Interviewer: The target is a DUF4180 domain-containing protein from Sphingopyxis, with this sequence: MTPSHSYHLMDTDGPILAREGDTNDFLSAAWENSATWLAVPRERLAADFFHLPTGLLGAVAQKFQNYNVGLAILGDIEGEKAASKAFRDFVYETNQRRALWFVANETAFREKLDAQN

The starting antibody Fv, numbered sequentially along each chain, is: VH: EVQLQESGPSLVKPSQTLSLTCSVTGDSVTSRLWSWIRKFPGNKLEYMGYIDKNGSTGYHPSLKSRISITRDTSKNQYYLQLNSVTTEDTATYYCASRVGDVWGAGTTVTVSS VL: DIVLTQSPATLSVTPGDSVSLSCRASQSVSHNLHWYQQKSHESPRLLIKYVNYLESGIPSRFSGSGSGTDFTLSINSVETEDFGMYFCQQRFLFKVTFGGGTKLEIK

Folding the sequences together gives this model.
Amino acid sequence: MTPSHSYHLMDTDGPILAREGDTNDFLSAAWENSATWLAVPRERLAADFFHLPTGLLGAVAQKFQNYNVGLAILGDIEGEKAASKAFRDFVYETNQRRALWFVANETAFREKLDAQN
Amino acid sequence: EVQLQESGPSLVKPSQTLSLTCSVTGDSVTSRLWSWIRKFPGNKLEYMGYIDKNGSTGYHPSLKSRISITRDTSKNQYYLQLNSVTTEDTATYYCASRVGDVWGAGTTVTVSS
Amino acid sequence: DIVLTQSPATLSVTPGDSVSLSCRASQSVSHNLHWYQQKSHESPRLLIKYVNYLESGIPSRFSGSGSGTDFTLSINSVETEDFGMYFCQQRFLFKVTFGGGTKLEIK
Repeated sequence: MTPSHSYHLMDTDGPILAREGDTNDFLSAAWENSATWLAVPRERLAADFFHLPTGLLGAVAQKFQNYNVGLAILGDIEGEKAASKAFRDFVYETNQRRALWFVANETAFREKLDAQN
Repeated sequence: EVQLQESGPSLVKPSQTLSLTCSVTGDSVTSRLWSWIRKFPGNKLEYMGYIDKNGSTGYHPSLKSRISITRDTSKNQYYLQLNSVTTEDTATYYCASRVGDVWGAGTTVTVSS
Repeated sequence: DIVLTQSPATLSVTPGDSVSLSCRASQSVSHNLHWYQQKSHESPRLLIKYVNYLESGIPSRFSGSGSGTDFTLSINSVETEDFGMYFCQQRFLFKVTFGGGTKLEIK
């Protein structure tokens, strides 16, 4: 039997994911830490990530899915949700699935991950 | 503090198998990814491969047919086996935590008749 | 394969000089570029992760810059303890390669 999901929490300080190609640095960090989920503080993500029409979120999410690594975005996104109904609806839908989550903090992330095991 | 120490022969004949041991202290060999890296004469570094905390391995493509990395959790050690060596495998061999966060002292292996 | 080319191969300087060491990647590695120091009779030591994030205990005279394909390690006011070999490393997409190194030596 394989073990339950493990995760790695990225440091808040570090290179910003601003372009689709930057995604590979984050996937490499998951590999180095033998993690099946990567928890990314929002401070590591450019503002364009939260703006759906740029396509950045979609491209990043697809790459994580292709490598079978779960992605959790940590932090307060109430401003972004208030500014865009499309983003708010996306967050609601993706949080019901098992691949990409928006959670407030690491504690909330661990609770959600543990509930799936 | 994580510490790593390589051990094994300093001289190996061509066509034989090179076997090295990395002894890990300050952490469990099952707690993270561990690597083997070698430095050739002339200061060229080559990443050889890894064993992750689940025991899965990955190897440099040029070595894939003759390299094996394994571990023994009861001894807190992991191992390098390199088959069919030639003089071109003469190098200083290092074990390392993750992909180079902390390195062992290194052991020099000469492949010679 | 991603090839890292370091230049110059050797850099001869007097203590107190400021220097820059170059690392060029054959294709973009984004920010997944790291720097190591290896002094005589020592193992390599990680200096900088992800272009410009100094490891704990590394003096602030070391700094890094660049992105994509062109990267620089800078040492402001070289000290006698800084002489040795410097290597860049990339870890992009689960593949690890090293540059050929720059030897920093006393003039």

Designer: All structures and binding effects here are computed rather than measured, and may be mistaken.

Interviewer: Is binding lost with heavy-chain Val99Tyr + light-chain Leu93Tyr?

Designer: Yes, predicted binding declines sharply. Val99 in CDR-H3 rests against the target's helical Trp31 and Glu32, while Leu93 in CDR-L3 touches target Asn24 and makes a backbone hydrogen bond to Ser28. The variant has no reliable modelled placement. The tyrosines may be too bulky, but neither can be blamed individually.

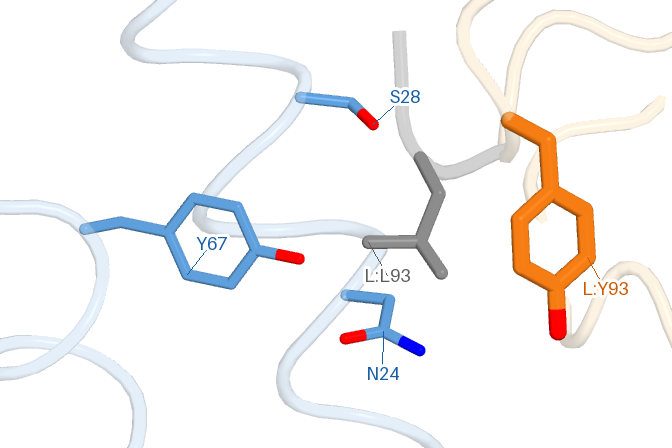
Light-chain Leu93Tyr is overlaid on the earlier pose, with the old side chain gray, the new one orange, and target Asn24, Ser28 and Tyr67 blue. The close-ups each come from a single predicted structure, whose polar contacts are dashed; the text goes by what most predictions agree on, which may be fewer bonds.

Interviewer: What would you expect heavy-chain Arg98Lys to do to binding strength, if anything?

Designer: Probably nothing. Both positively charged side chains hydrogen-bond from CDR-H3 to target Asn33. Heavy-chain Asp101 now lies near the similarly charged target Glu32, with no evident net cost. The starting design stays.

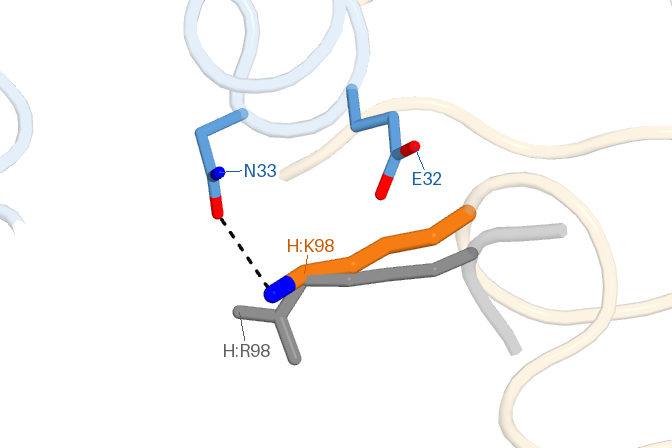
Heavy-chain Arg98Lys is shown with target Glu32 and Asn33.

Interviewer: Predict the effect of heavy-chain Thr30Ser + light-chain Phe94Pro on complex formation.

Designer: It is predicted to be strongly disfavoured. Thr30 in CDR-H1 has no steady target contact, whereas Phe94 in CDR-L3 lies against target Leu27, Ser28, Trp31 and Tyr67. No dependable complex emerges. Proline might distort CDR-L3, although the pair leaves the cause unresolved.

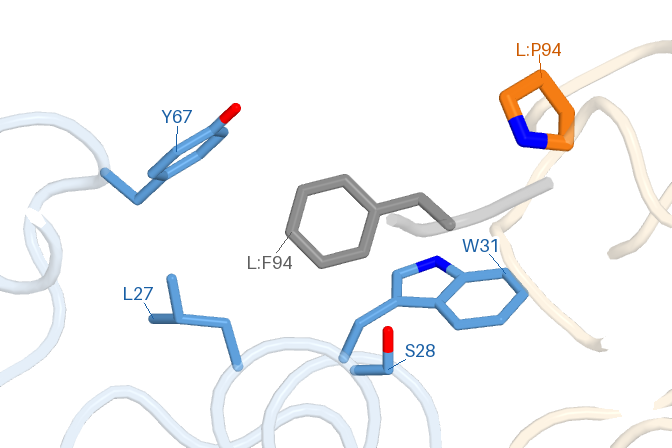
Light-chain Phe94Pro is overlaid on the earlier pose beside target Leu27, Ser28, Trp31 and Tyr67.

Interviewer: Is binding lost with heavy-chain Arg98Lys + light-chain Phe94Gly?

Designer: No, a gain is predicted, and this becomes the best design so far. Lys98 keeps the bond to target Asn33, while Gly94 gives up the ring's packing and only grazes target Ser28 and Trp31. Since lysine alone is neutral, glycine probably drives the gain. Lost packing does not explain it, but a smaller, more flexible residue may let the loop settle better.

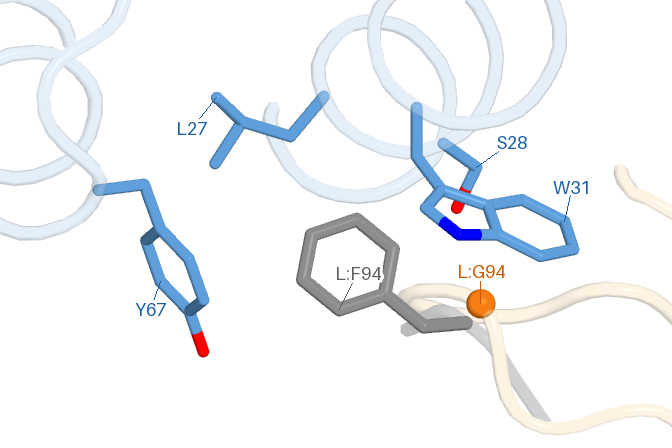
Light-chain Phe94Gly is shown with target Leu27, Ser28, Trp31 and Tyr67.

Interviewer: What should heavy-chain Asp52Asn + light-chain Tyr50Pro do to binding?

Designer: Probably strengthen it, so both carry forward. In CDR-H2, Asp52 hardly reaches target Ser34, but Asn52 hydrogen-bonds to it. In CDR-L2, proline preserves tyrosine's contact with target Pro15. A neutral amide that both donates and accepts hydrogen bonds may suit that serine better, though either replacement could be responsible.

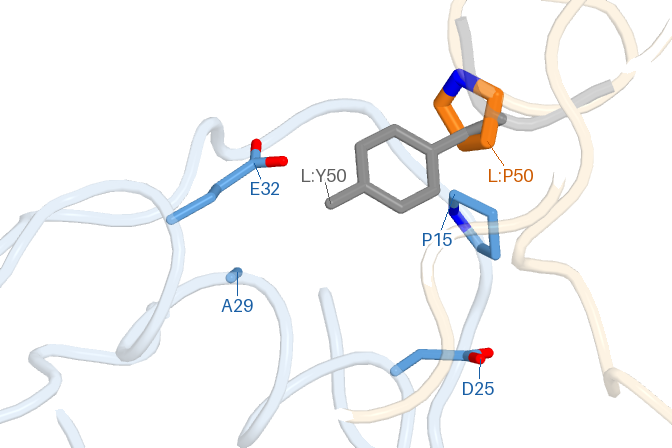
Light-chain Tyr50Pro is shown with target Pro15, Asp25, Ala29 and Glu32.

Interviewer: How does complex formation respond to light-chain Ser30Gly + Leu93Ile?

Designer: It is predicted to be disfavoured. Ser30 in CDR-L1 hydrogen-bonds to target Asp22 and Asp25, whereas glycine merely brushes Asp25. Leu93 by now covers target Leu27 and Tyr67, former partners of light-chain Phe94. Isoleucine keeps these and the backbone bond, adding packing against target Ser28 and Trp31. Losing serine's hydroxyl may outweigh that extra contact.

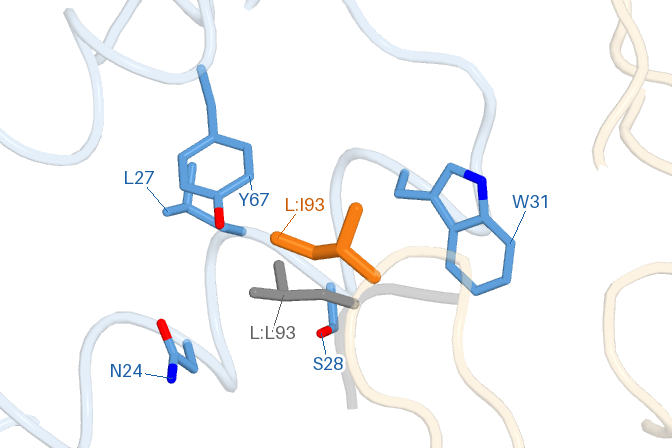
Light-chain Leu93Ile is shown with target Asn24, Leu27, Ser28, Trp31 and Tyr67.

Interviewer: Is binding lost with light-chain Ser30Arg + Tyr53Val?

Designer: Yes, predicted binding falls steeply, leaving no trustworthy arrangement. Arginine might seem suited to target Asp22 and Asp25, but it may not fit where serine does. Valine, meanwhile, lacks the broad ring that Tyr53 in CDR-L2 lays across target Asp13, Gly14 and Pro15. Either change could do the damage.

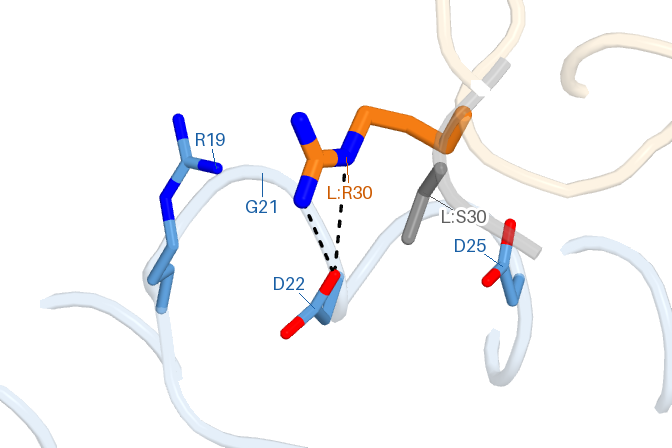
Light-chain Ser30Arg is shown with target Arg19, Gly21, Asp22 and Asp25.

Interviewer: What do you expect light-chain Asn52Ser + Phe92Ile to do to binding?

Designer: Probably strengthen it, and both are kept. Position 52 in CDR-L2 makes no lasting target contact either way. Ile92 in CDR-L3 meets target Asn24 as phenylalanine does, and neighbouring light-chain Leu93 regains contact with that asparagine. The smaller side chain may help seat the loop, but its effect is not isolated.

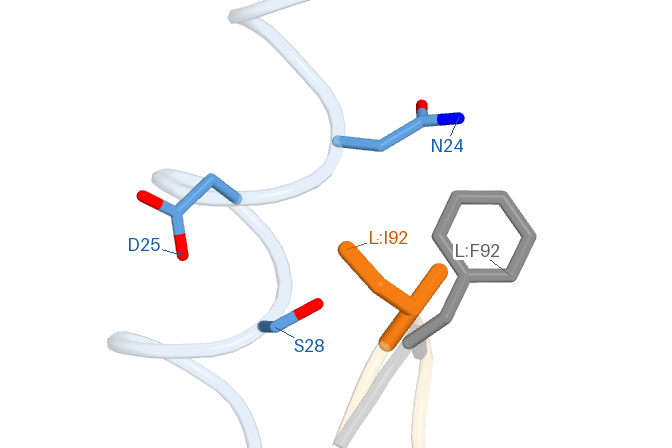
Light-chain Phe92Ile is shown with target Asn24, Asp25 and Ser28.

Interviewer: Predict the effect of heavy-chain Tyr50Val on complex formation.

Designer: It is predicted to be favoured, and valine joins the best design so far. This CDR-H2 position still touches target Trp31. Nearby, heavy-chain Leu33 gains contact with target Glu32, and heavy-chain Lys53 gains hydrogen bonds to the backbone of target Asn33 and, through its own backbone, to Ser34. Trimming the ring plausibly lets these neighbours fit more closely.

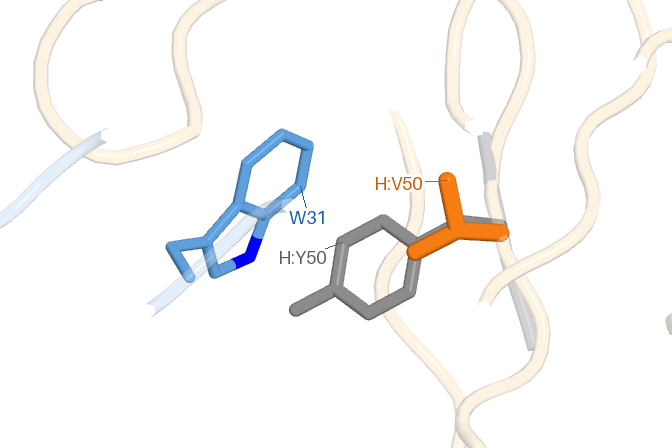
Heavy-chain Tyr50Val is shown with target Trp31.

Interviewer: Is binding lost with heavy-chain Lys98Tyr?

Designer: Yes, a large decline is predicted. Lysine lies along target Glu32 and hydrogen-bonds to Asn33. Tyrosine contacts target Trp31 and Glu32 but loses that bond. Heavy-chain Lys53 also loses its bond to target Asn33, and heavy-chain Val99 leaves target Trp31. Although heavy-chain Asp101 no longer sits close to target Glu32, that relief apparently cannot offset the disruption.

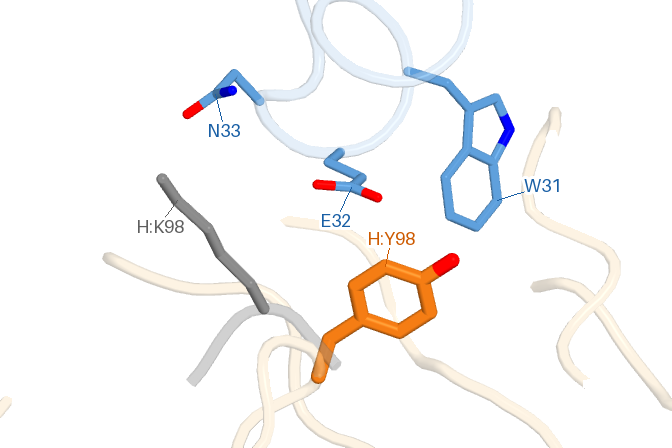
Heavy-chain Lys98Tyr is shown with target Trp31, Glu32 and Asn33.

Interviewer: What would light-chain Arg91Ser do to binding strength?

Designer: Probably weaken it greatly. Arg91 in CDR-L3 forms a salt bridge with target Glu32. Serine has neither the charge nor the reach to replace it, and the variant finds no convincing position on the target. This single replacement suggests the bridge is an anchor.

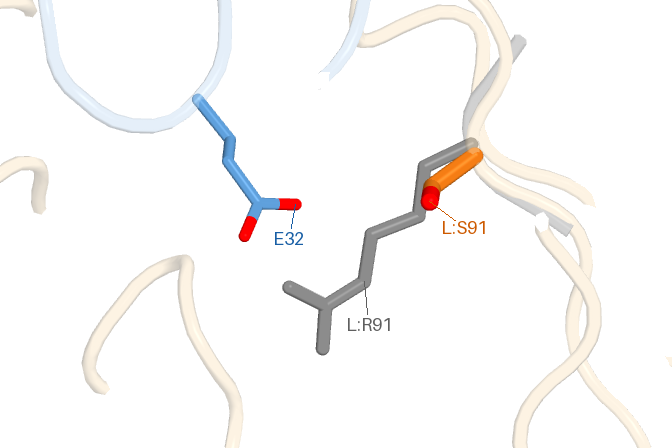
Light-chain Arg91Ser is overlaid on the earlier pose beside target Glu32.

Interviewer: How does complex formation fare with heavy-chain Leu33Pro + light-chain Pro50Trp?

Designer: It is predicted to be disfavoured. In CDR-H1, proline trades leucine's contacts with target Trp31 and Glu32 for Asn33 and Ser34. Heavy-chain Val50 and Lys98 also lose their packing against target Trp31 and Glu32, respectively. The new tryptophan keeps target Pro15 and adds Asp25. The reduced coverage of the helix may explain the decline, whichever replacement causes it.

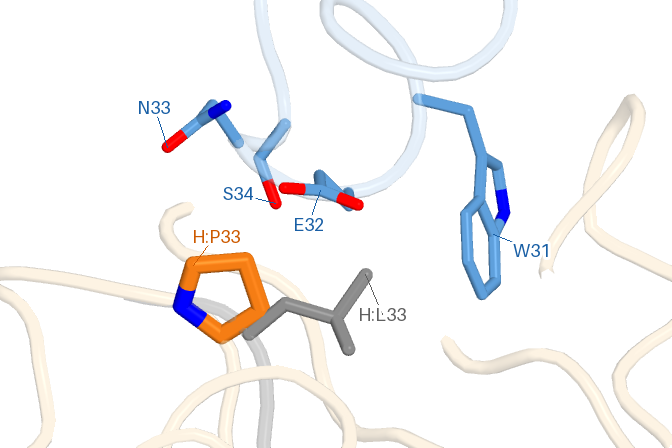
Heavy-chain Leu33Pro is shown with target Trp31, Glu32, Asn33 and Ser34.

Interviewer: Is binding lost with heavy-chain Lys98Asn + light-chain Tyr53Ile?

Designer: Yes, predicted binding drops heavily, and the new contacts are too uncertain to describe. Asparagine is shorter than lysine and uncharged, so it may serve target Glu32 and Asn33 poorly. Isoleucine offers no flat face to the target loop from Asp13 to Pro15. This step cannot separate the two effects.

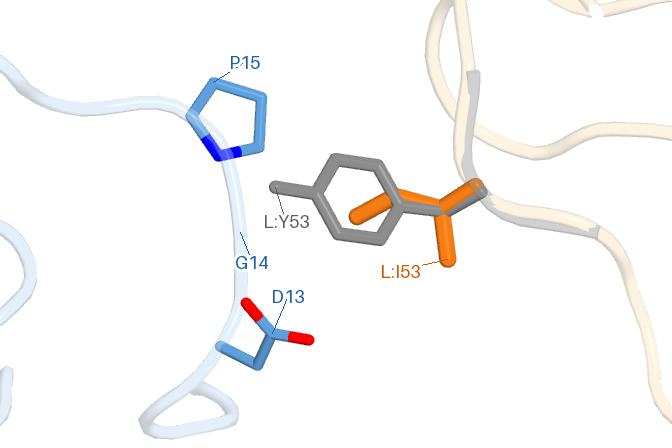
Light-chain Tyr53Ile is overlaid on the earlier pose beside target Asp13, Gly14 and Pro15.

Interviewer: What should light-chain Leu93Ser do to binding?

Designer: Probably weaken it severely, with no well-defined complex remaining. Leucine nestles against target Asn24, Leu27 and Tyr67. Serine could in principle keep the backbone bond to target Ser28, so the likelier loss is the nonpolar side chain covering that patch.

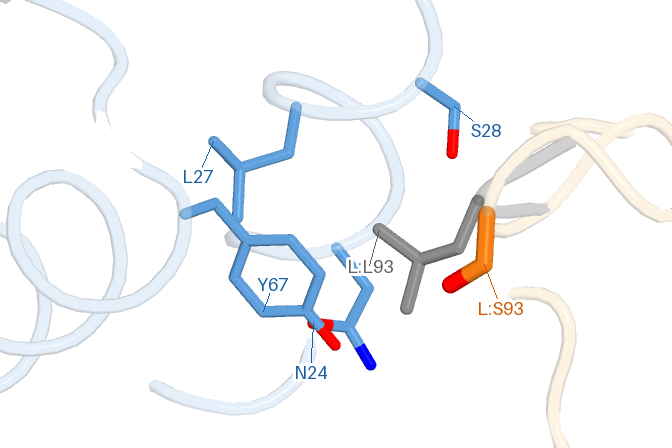
Light-chain Leu93Ser is overlaid on the earlier pose beside target Asn24, Leu27, Ser28 and Tyr67.

Interviewer: Predict the effect of heavy-chain Lys98Arg on complex formation.

Designer: It is predicted to leave complex formation essentially unaffected. Arginine retains both the packing against target Glu32 and the hydrogen bond to Asn33. Either long, positive side chain appears to serve, and lysine stays.

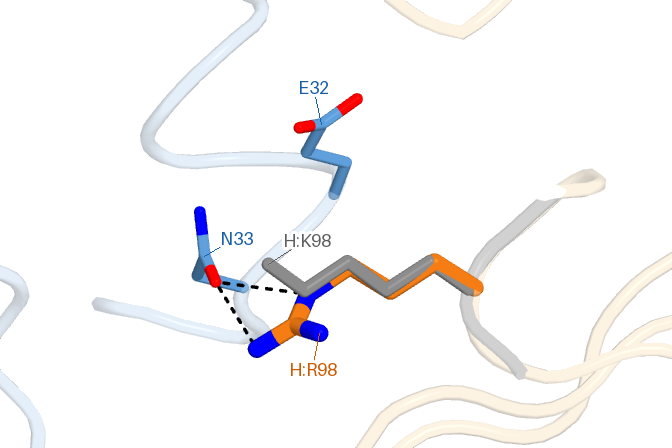
Heavy-chain Lys98Arg is shown with target Glu32 and Asn33.

Interviewer: Is binding lost with heavy-chain Lys98Tyr + light-chain Ile92Arg?

Designer: Yes, a steep decline is predicted, with no credible placement. Ile92 sits against target Asn24 and Asp25, where arginine might have found a charge partner. Tyrosine at heavy-chain 98 is already very damaging alone, so this shows only that arginine does not rescue it.

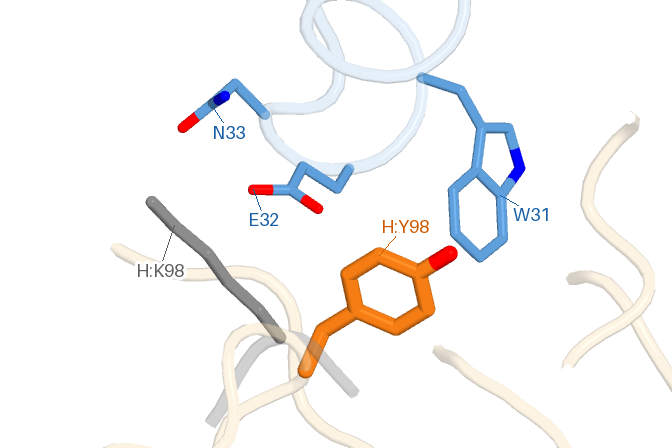
Heavy-chain Lys98Tyr is overlaid on the earlier pose beside target Trp31, Glu32 and Asn33.

Interviewer: What would you expect heavy-chain Leu33Phe + light-chain Tyr53Phe to do to binding?

Designer: Probably weaken it greatly, and the modelled complex is unreliable. Phenylalanine may crowd target Trp31 and Glu32 where leucine fits. At light-chain 53 it keeps the ring but removes the hydroxyl. That tyrosine hydrogen-bonds to the backbone of target Gly14 in the starting design, though it only packs in the best design so far. The cause remains open.

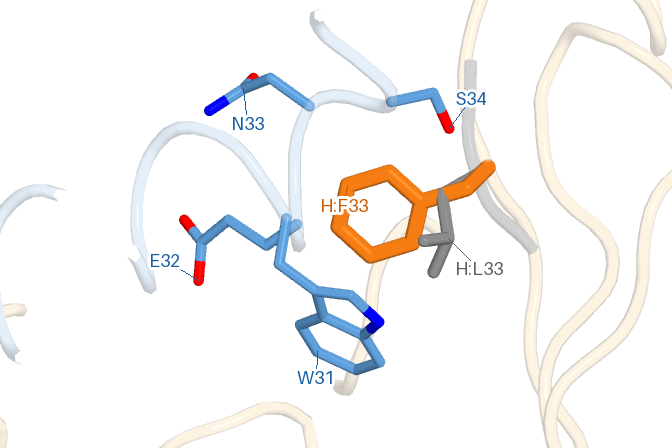
Heavy-chain Leu33Phe is overlaid on the earlier pose beside target Trp31, Glu32, Asn33 and Ser34.

Interviewer: Which design comes out best overall?

Designer: The one carrying heavy-chain Tyr50Val + Asp52Asn + Arg98Lys and light-chain Tyr50Pro + Asn52Ser + Phe92Ile + Phe94Gly. It is predicted to bind far better than the start, with a confidently modelled interface. Its sequence is: VH: EVQLQESGPSLVKPSQTLSLTCSVTGDSVTSRLWSWIRKFPGNKLEYMGVINKNGSTGYHPSLKSRISITRDTSKNQYYLQLNSVTTEDTATYYCASKVGDVWGAGTTVTVSS VL: DIVLTQSPATLSVTPGDSVSLSCRASQSVSHNLHWYQQKSHESPRLLIKPVSYLESGIPSRFSGSGSGTDFTLSINSVETEDFGMYFCQQRILGKVTFGGGTKLEIK

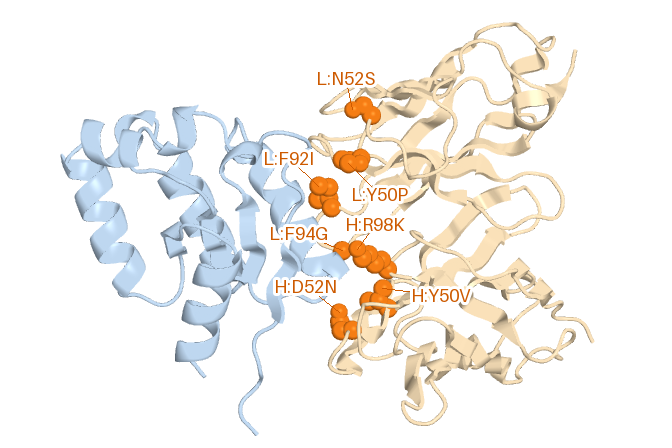
The whole final complex is shown with the target pale blue, the binder pale orange, and side chains that differ from the start as orange spheres.

Interviewer: What does this target want from a binder?

Designer: The predictions favour long, positive side chains around target Glu32 and Asn33: arginine at light-chain 91 for the salt bridge, and lysine or arginine at heavy-chain 98 for the hydrogen bond. They also favour leucine at light-chain 93 over target Asn24, Leu27 and Tyr67. Single replacements support all three.

Around target Trp31, the preferred design uses modest aliphatic side chains: heavy-chain Leu33, Val50 and Val99, and light-chain Val96. Smaller can be better, as with valine at heavy-chain 50 and probably glycine at light-chain 94.

Less certainly, since the evidence comes from pairs, the predictions favour light-chain Ser30 beside target Asp22, light-chain Tyr53 across the target loop from Asp13 to Pro15, and heavy-chain Asn52 bonding to target Ser34.

They argue against shrinking light-chain 91 or 93 to serine, and against adding aromatic bulk along the target helix, most clearly at heavy-chain 98 and possibly at heavy-chain 33 and 99 and light-chain 93.